# A minibinder and a DUF2786 protein, replacement by replacement

We begin with a 68-residue minibinder that sits across neighbouring patches of its target, a DUF2786 domain-containing protein.

Starting design: MKYGNVSAEIQKSNGRYYLIGIYEDGKPLLPDDNSVYFQLTEEEVKNFDLKKWYKKIKKEYQSYPLLD

Target: MRDEKLLGKIAALLRQAEGTDNEHEAQTFMQAAQRLATAASIDIAVARAHDPAARAATVPISRQVTIGEAGKRGLRTYVLLFVAIAHANDVKVDVAHNSTYVLAYGFPGDIDSVETLYSSLVVQMVAASDAYLKSGAYKGETAARVVTRDNGWRRRRVVEEKPLSAITARLNFQTAFADRIGKRLTDAREEARQQAQEAERAASTASTAIALRDKEIEINDFHSQESTARGTWRSSSASSGYSDAARQAGDRAGRRARLGVEPELSSRRRLPRDVG

Structure prediction before any mutation:
């Protein structure tokens, strides 16, 4: 089980990112939160590799984790965010058909880290997409989708462009936001892993890489043994239409997560969700 | 465009380029034939790297086990 003090530090770093109007400070806090989670996870994996008692004391579990309330629009994008965070933290995921919860498979401390990161980042994702919609920047843009046209004797797949609706803009924005967060968390994880391996190379000790590979195998085996999922959940959304403009906006917001849009805007609103 | 048994379908619409199909052995990589995969720039079309886009799509549109 991961130390509650550690989880409190991660949450505090995420809260500091949310409270600052300095973009560089917000970026630093989020990366520090992920690096802290990764470093703790590496320490545990290495300890388990060298100590049979530590290995017996910590085993993979499954846990049901709430994604969002039934009926909320964009729950699939909340799942995309969750799985992006889970991927960066050694957690496997089975998805509920209505996207309101997942089953997370992994070590308890890693699942705790994923839940802590998710609870902060999902609020930021929604707040950023709300601000994007309120700005009106999506109005006048188009969404693209493929349609099949039948002229009585031939069928063709053609791109059709329609005015970009608020819901399609939100879904595209939040998809790109989640993708950017996943990239940032994975990059921070890789940096922490490389630093641990560099330190070990000089010491000629048991390899961190071996311990992490063994951990991955153990989680995969546990997931395969325990999962009862039968169908396939896909990240793509065929019915929403594609908007490059909304995805660019979501990607920009994902690059700036924890800071909001701009310092002046943040200070005026006090928070992205200042009751309006 | 081909990379082994992989091919791509790009369509221009209203001055924009869209990647609307990636096929492996004649079957769509994603089972949804109504999706636009990506909007592409003119440079990306001119220098289209099917191997890069195939790997990107496989990574970004992963599937997960579905409960129920």
């Amino acid at each position: 089980m991961r130390d509650e003090k550690l989880l409190g530090k991660i949450a505090a770093l995420l809260r500091q990112a949310e409270g600052t109007d300095n973009e560089h400070e917000a970026q630093t806090f989020m990366q520090a939160a992920q690096r802290l989670a990764t470093a703790a996870s590496i320490d545990i994996a290495v300890a388990r590799a060298h100590d049979p008692a530590a290995r017996a004391a910590t085993v993979p579990i499954s846990r049901q984790v709430t994604i969002g309330e039934a009926g909320k629009r964009g729950l699939r994008t909340y799942v995309l965010l969750f799985v992006a965070i889970a991927h960066a933290n050694d957690v496997k995921v089975d998805v509920a058909h209505n996207s309101t919860y997942v089953l997370a498979y992994g070590f308890p401390g890693d699942i705790d880290s994923v839940e802590t990161l998710y609870s902060s980042l999902v609020v930021q994702m929604v707040a950023a997409s709300d601000a994007y919609l309120k700005s009106g920047a999506y109005k006048g843009e188009t969404a693209a989708r493929v349609v099949t046209r039948d002229n009585g004797w031939r069928r063709r797949r053609v791109v059709e462009e329609k005015p970009l609706s608020a819901i399609t803009a939100r879904l595209n924005f939040q998809t790109a936001f989640a993708d950017r967060i996943g990239k940032r968390l994975t990059d921070a994880r890789e940096e922490a892993r490389q630093q641990a391996q560099e330190a070990e190379r000089a010491a000629s000790t048991a390899s961190t890489a071996i311990a992490l590979r063994d951990k991955e195998i153990e989680i995969n085996d546990f997931h395969s043994q325990e999962s009862t999922a039968r169908g396939t959940w896909r990240s793509s959304s065929a019915s929403s239409g594609y908007s490059d403009a909304a995805r660019q906006a979501g990607d920009r917001a994902g690059r700036r997560a924890r800071l909001g849009v701009e310092p002046e805007l943040s200070s005026r609103r006090r928070l992205p969700r200042d009751v309006g | 465009m081909k990379y082994g048994n992989v091919s791509a379908e790009i369509q221009k619409s209203n001055g924009r380029y869209y990647l609307i199909g990636i096929y492996e052995d004649g079957k769509p990589l994603l089972p949804d034939d109504n999706s636009v995969y990506f909007q592409l720039t003119e440079e990306e079309v001119k220098n289209f790297d099917l191997k890069k886009w195939y790997k990107k799509i496989k990574k970004e549109y992963q599937s997960y086990p579905l409960l129920d």

On one side, the binder's second and third strands meet the target strand running from Arg157 to Glu161. On the other, binder residues Tyr64 to Leu67 make backbone hydrogen bonds around the target's Val95 and Trp233. The binder loop from Pro31 to Val36 reaches toward both patches.

All structures here are computed, and so is every verdict on whether binding strengthens, weakens or holds; nothing is measured. Each variant is built on and compared with the best design so far, which we call the template.

## S63N

Replacing Ser63, in the binder's fifth strand, with asparagine is predicted to be severely damaging. The serine only grazes the target's Thr232, Trp233 and Arg234. The variant cannot be placed reliably on the target, so we have no new contacts to explain the loss.

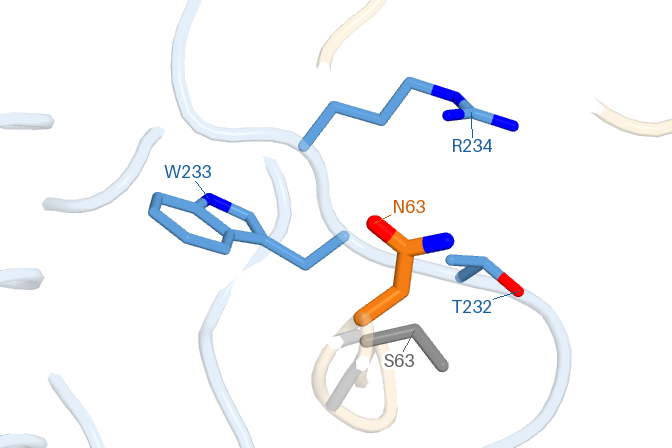
S63N beside target Thr232, Trp233 and Arg234, with the old side chain in gray, the new one in orange and target residues in blue. Dashes in these pictures mark polar contacts in a single prediction; the discussion ignores those that don't recur across predictions.

## E60D

Shortening Glu60 to aspartate, in the binder's second helix, gives a poorer predicted binder. The glutamate lies near the like-charged target Asp179, while the aspartate has no lasting partner. Elsewhere, binder Tyr37 gains contacts, but Asp33 and Asn34 lose hydrogen bonds to target Arg157 and Val146. That rearrangement may outweigh any relief from repulsion.

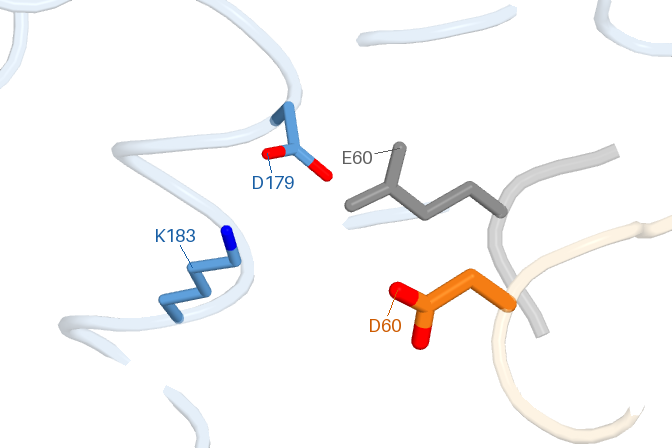
E60D with target Asp179 and Lys183.

## E9K

When lysine replaces Glu9 in the binder's second strand, predicted affinity falls steeply. The glutamate forms a salt bridge with target Arg157, which lysine cannot do. That may matter in this template, but the variant's placement is too uncertain to tell.

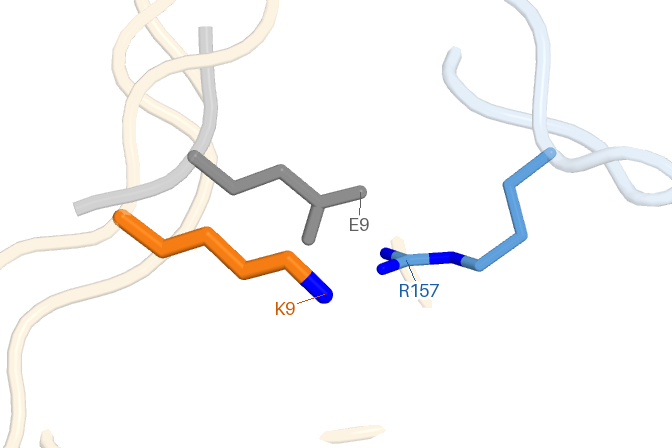
E9K with target Arg157.

## N34I

Isoleucine in place of the binder's loop residue Asn34 is predicted to be damaging. A backbone hydrogen bond with target Val146 gives way to packing against target Arg234. Binder Tyr37 gains packing too, but Glu9 and Asp33 lose their links to target Arg157. The loop seems to settle differently, at a net cost.

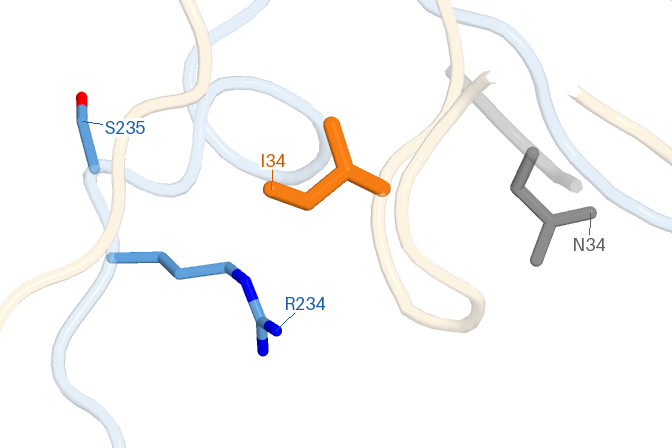
N34I with target Arg234 and Ser235, the old binder superimposed on the new pose.

## R16F, S63D and P65E

Now we combine R16F in the binder's third strand with S63D and P65E in its fifth, and get a much poorer predicted binder. In the template, Arg16 forms a salt bridge with target Glu161, Ser63 makes only light contact, and Pro65 rests on target Asp94 while pairing with the backbone of Val95. A glutamate beside Asp94 might be repelled, but no trustworthy pose emerges and we cannot assign blame.

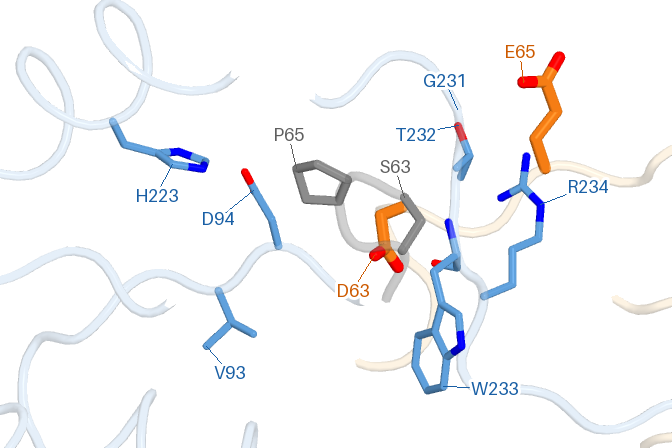
P65E and S63D near target Val93, Asp94, Thr232 and Arg234, the variant superimposed on the earlier design's pose.

## Y64Q

With glutamine replacing Tyr64 in the binder's fifth strand, predicted affinity falls sharply. Both residues lie against target Val83 and Trp233 and pair with the backbone of Trp233. Glutamine also reaches target Val95, while binder Tyr61 loses touch with target Ser236. With contacts so similar, the likely problem is chemistry: a polar amide is a poor partner for these hydrophobic side chains.

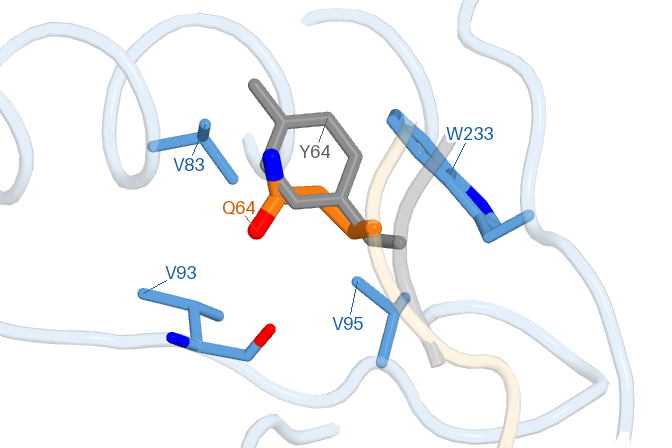
Y64Q among target Val83, Val93, Val95 and Trp233.

## S35I

Exchanging the binder's loop residue Ser35 for isoleucine is predicted to be advantageous. Serine brushes target Val146, Arg157 and Ala238, and isoleucine touches Val146 and Ser236 just as lightly, so the contacts do not explain the gain. Perhaps the branched side chain restricts the loop usefully. S35I joins the template.

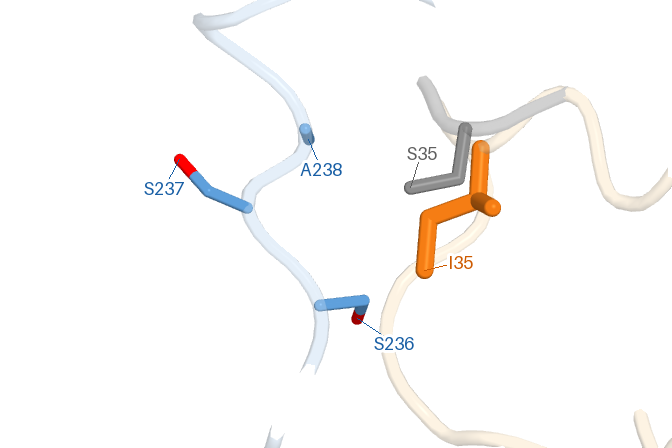
S35I with target Ser236, Ser237 and Ala238.

## S13V, S63D and Y64I

Together, the strand replacements S13V, S63D and Y64I are predicted to be tolerated, leaving affinity about the same. Binder Val13 keeps the serine's contact with target Val159 and adds Glu161. Binder Asp63 goes beyond the serine's light touch, lying against target Thr232 and forming a salt bridge with Arg234.

Binder Ile64 preserves the tyrosine's contacts with target Val83 and Trp233. This suggests that hydrophobicity matters more there than an aromatic ring, although the other replacements could be masking a cost. We keep the template.

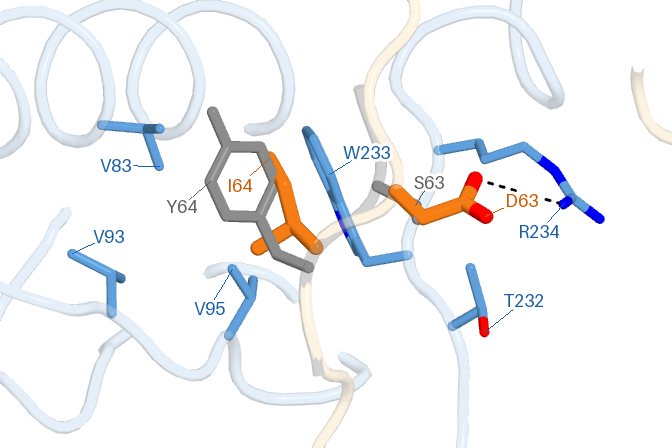
Y64I and S63D with target Val83, Val95, Thr232, Trp233 and Arg234.

## S63N with Ile35 in place

On the template carrying Ile35, S63N gives a far poorer predicted binder. As before, the serine skims target Thr232 to Arg234, and the asparagine variant has no dependable pose to interpret.

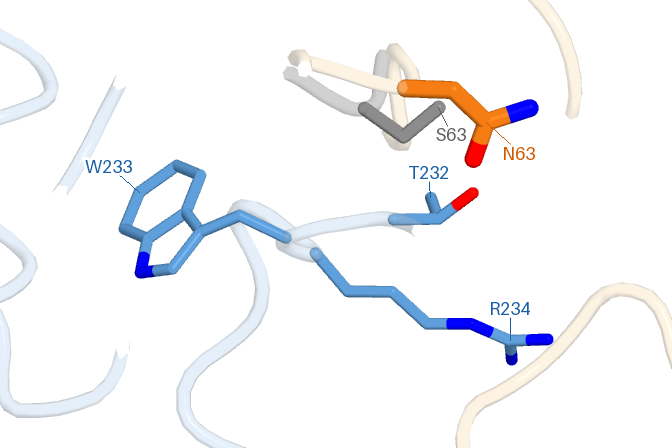
S63N with target Thr232, Trp233 and Arg234.

## E9K, I57V and S63N

Here E9K and S63N come together with I57V, in the binder's second helix, and predicted affinity rises. Binder Lys9 gives up the salt bridge and scarcely reaches target Arg157. Binder Asn63 now settles against target Thr232 and Arg234, while position 57 has no stable target contact before or after. New hydrogen bonds link binder Ser13, Asp32 and Gln62 to target Glu161, Ser236 and Ser235, respectively.

Notice that E9K and S63N are each predicted to be very damaging as single replacements. Val57 might adjust the binder's own packing to accommodate them, but it is never tested alone, so the credit belongs to the combination. All three enter the template.

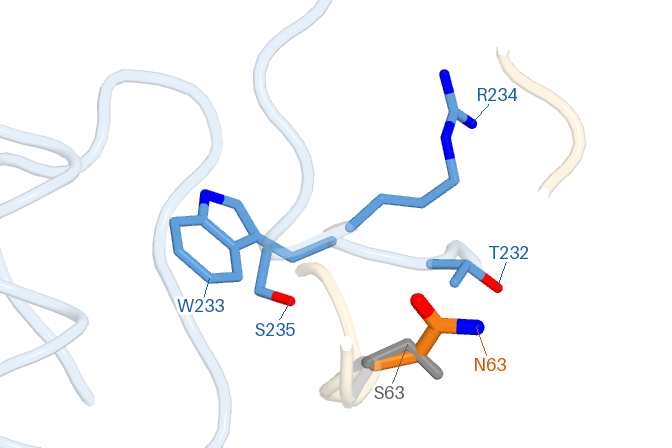
S63N with target Thr232, Trp233, Arg234 and Ser235.

## S13G, I35V and L66M

The strand replacements S13G and L66M, with I35V in the loop, are predicted to be damaging. Binder Met66 reproduces the leucine's contacts, including those with target His97 and Trp233. Gly13, however, loses the serine's packing on target Val159 and its hydrogen bond to Glu161, and Val35 loses the hold on target Ala238 that Ile35 has in this template. The trimmed side chains are plausible causes, though neither is isolated.

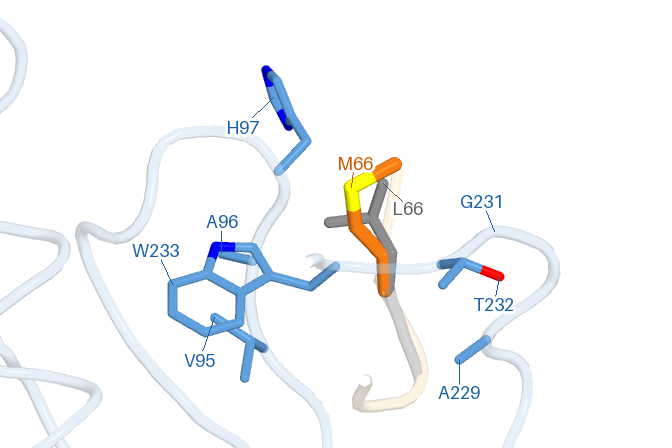
L66M with target His97, Gly231, Thr232 and Trp233.

## Q39R

Predicted affinity falls when arginine replaces Gln39 in the binder's fourth strand. Both residues lie against target Tyr242 and Asp244, and arginine adds a backbone hydrogen bond to the former and a salt bridge to the latter. These contacts leave the loss unexplained, and remind us that a new charge pair need not bring a net gain.

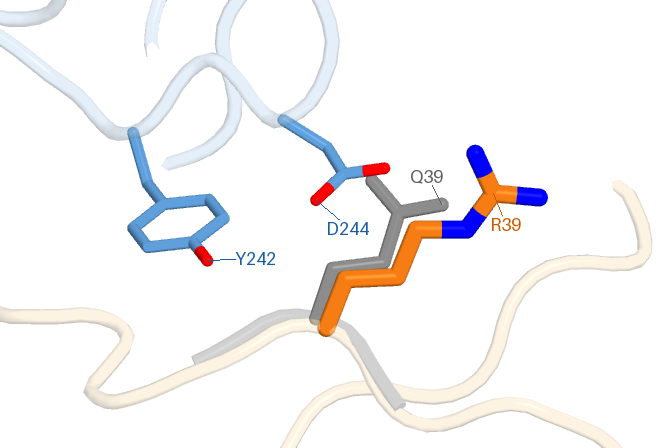
Q39R with target Tyr242 and Asp244.

## Q11V, R16F and E60Q

Combining Q11V and R16F in the binder's strands with E60Q in its second helix yields a poorer predicted binder. Val11 still touches target Val159 but lacks the glutamine's hydrogen bonds to the backbone of Arg157 and Val159. Phe16 forfeits the salt bridge with target Glu161, while Gln60 removes the like charge near target Asp179. The lost polar links probably outweigh any benefit, though we cannot separate the effects.

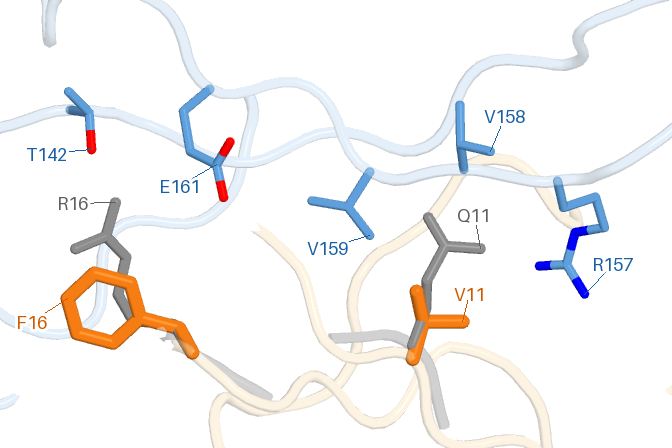
Q11V and R16F with target Arg157, Val158, Val159 and Glu161.

## D33S, Q62N and L67E

The loop replacements D33S, Q62N and L67E are together predicted to be highly damaging. Binder Ser33 retains the backbone hydrogen bond to target Arg157, but Asn62 loses the glutamine's bonds to target Ser235. Binder Glu67 keeps the backbone pairing with target Val95 and gains a hydrogen bond to Tyr101, yet sheds the leucine's packing on Asp94, Val95, Ala96 and Ala229. A carboxylate in this largely nonpolar patch is a likely contributor.

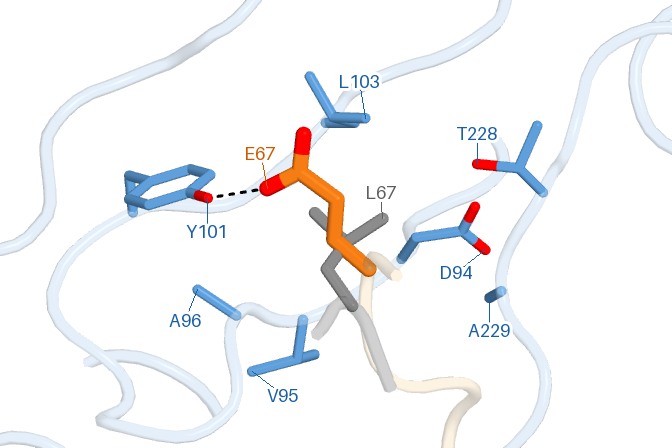
L67E with target Asp94, Val95, Ala96, Tyr101, Leu103 and Ala229.

## What this target wants

The best design carries E9K, S35I, I57V and S63N. It is a far better predicted binder than the start, and its interface is modelled with confidence.

Final design: MKYGNVSAKIQKSNGRYYLIGIYEDGKPLLPDDNIVYFQLTEEEVKNFDLKKWYKKVKKEYQNYPLLD

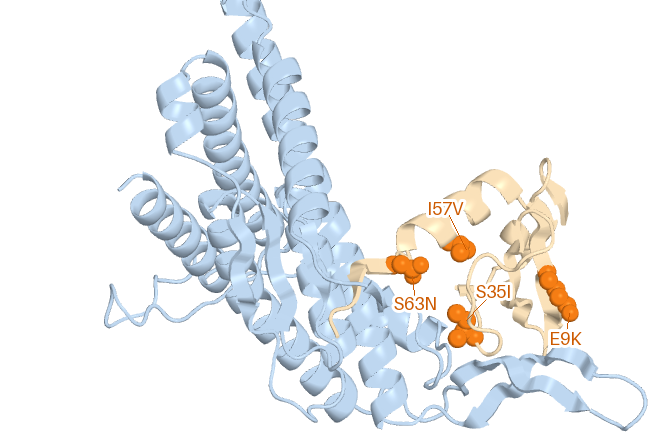
The whole final complex, with the target in pale blue, the binder in pale orange and side chains that differ from the start as orange spheres.

The predictions favor backbone pairing along binder residues 64 to 67, supported by hydrophobic side chains: position 64 against target Val83 and Trp233, position 66 against His97 and Trp233, and position 67 against Val95 and Leu103. At the other patch they favor polar partners, with binder Gln11 bonding to the target backbone and Ser13, Asn14, Arg16 and Tyr18 surrounding target Glu161. In the binder's loop, they prefer asparagine at 34 and isoleucine at 35.

They argue against glutamine at binder position 64, arginine at 39 and aspartate at 60, and, less directly, against acidic residues at 65 and 67. Lys9 and Asn63 are favored only as a set with Val57, so the predictions support carrying that combination over whole.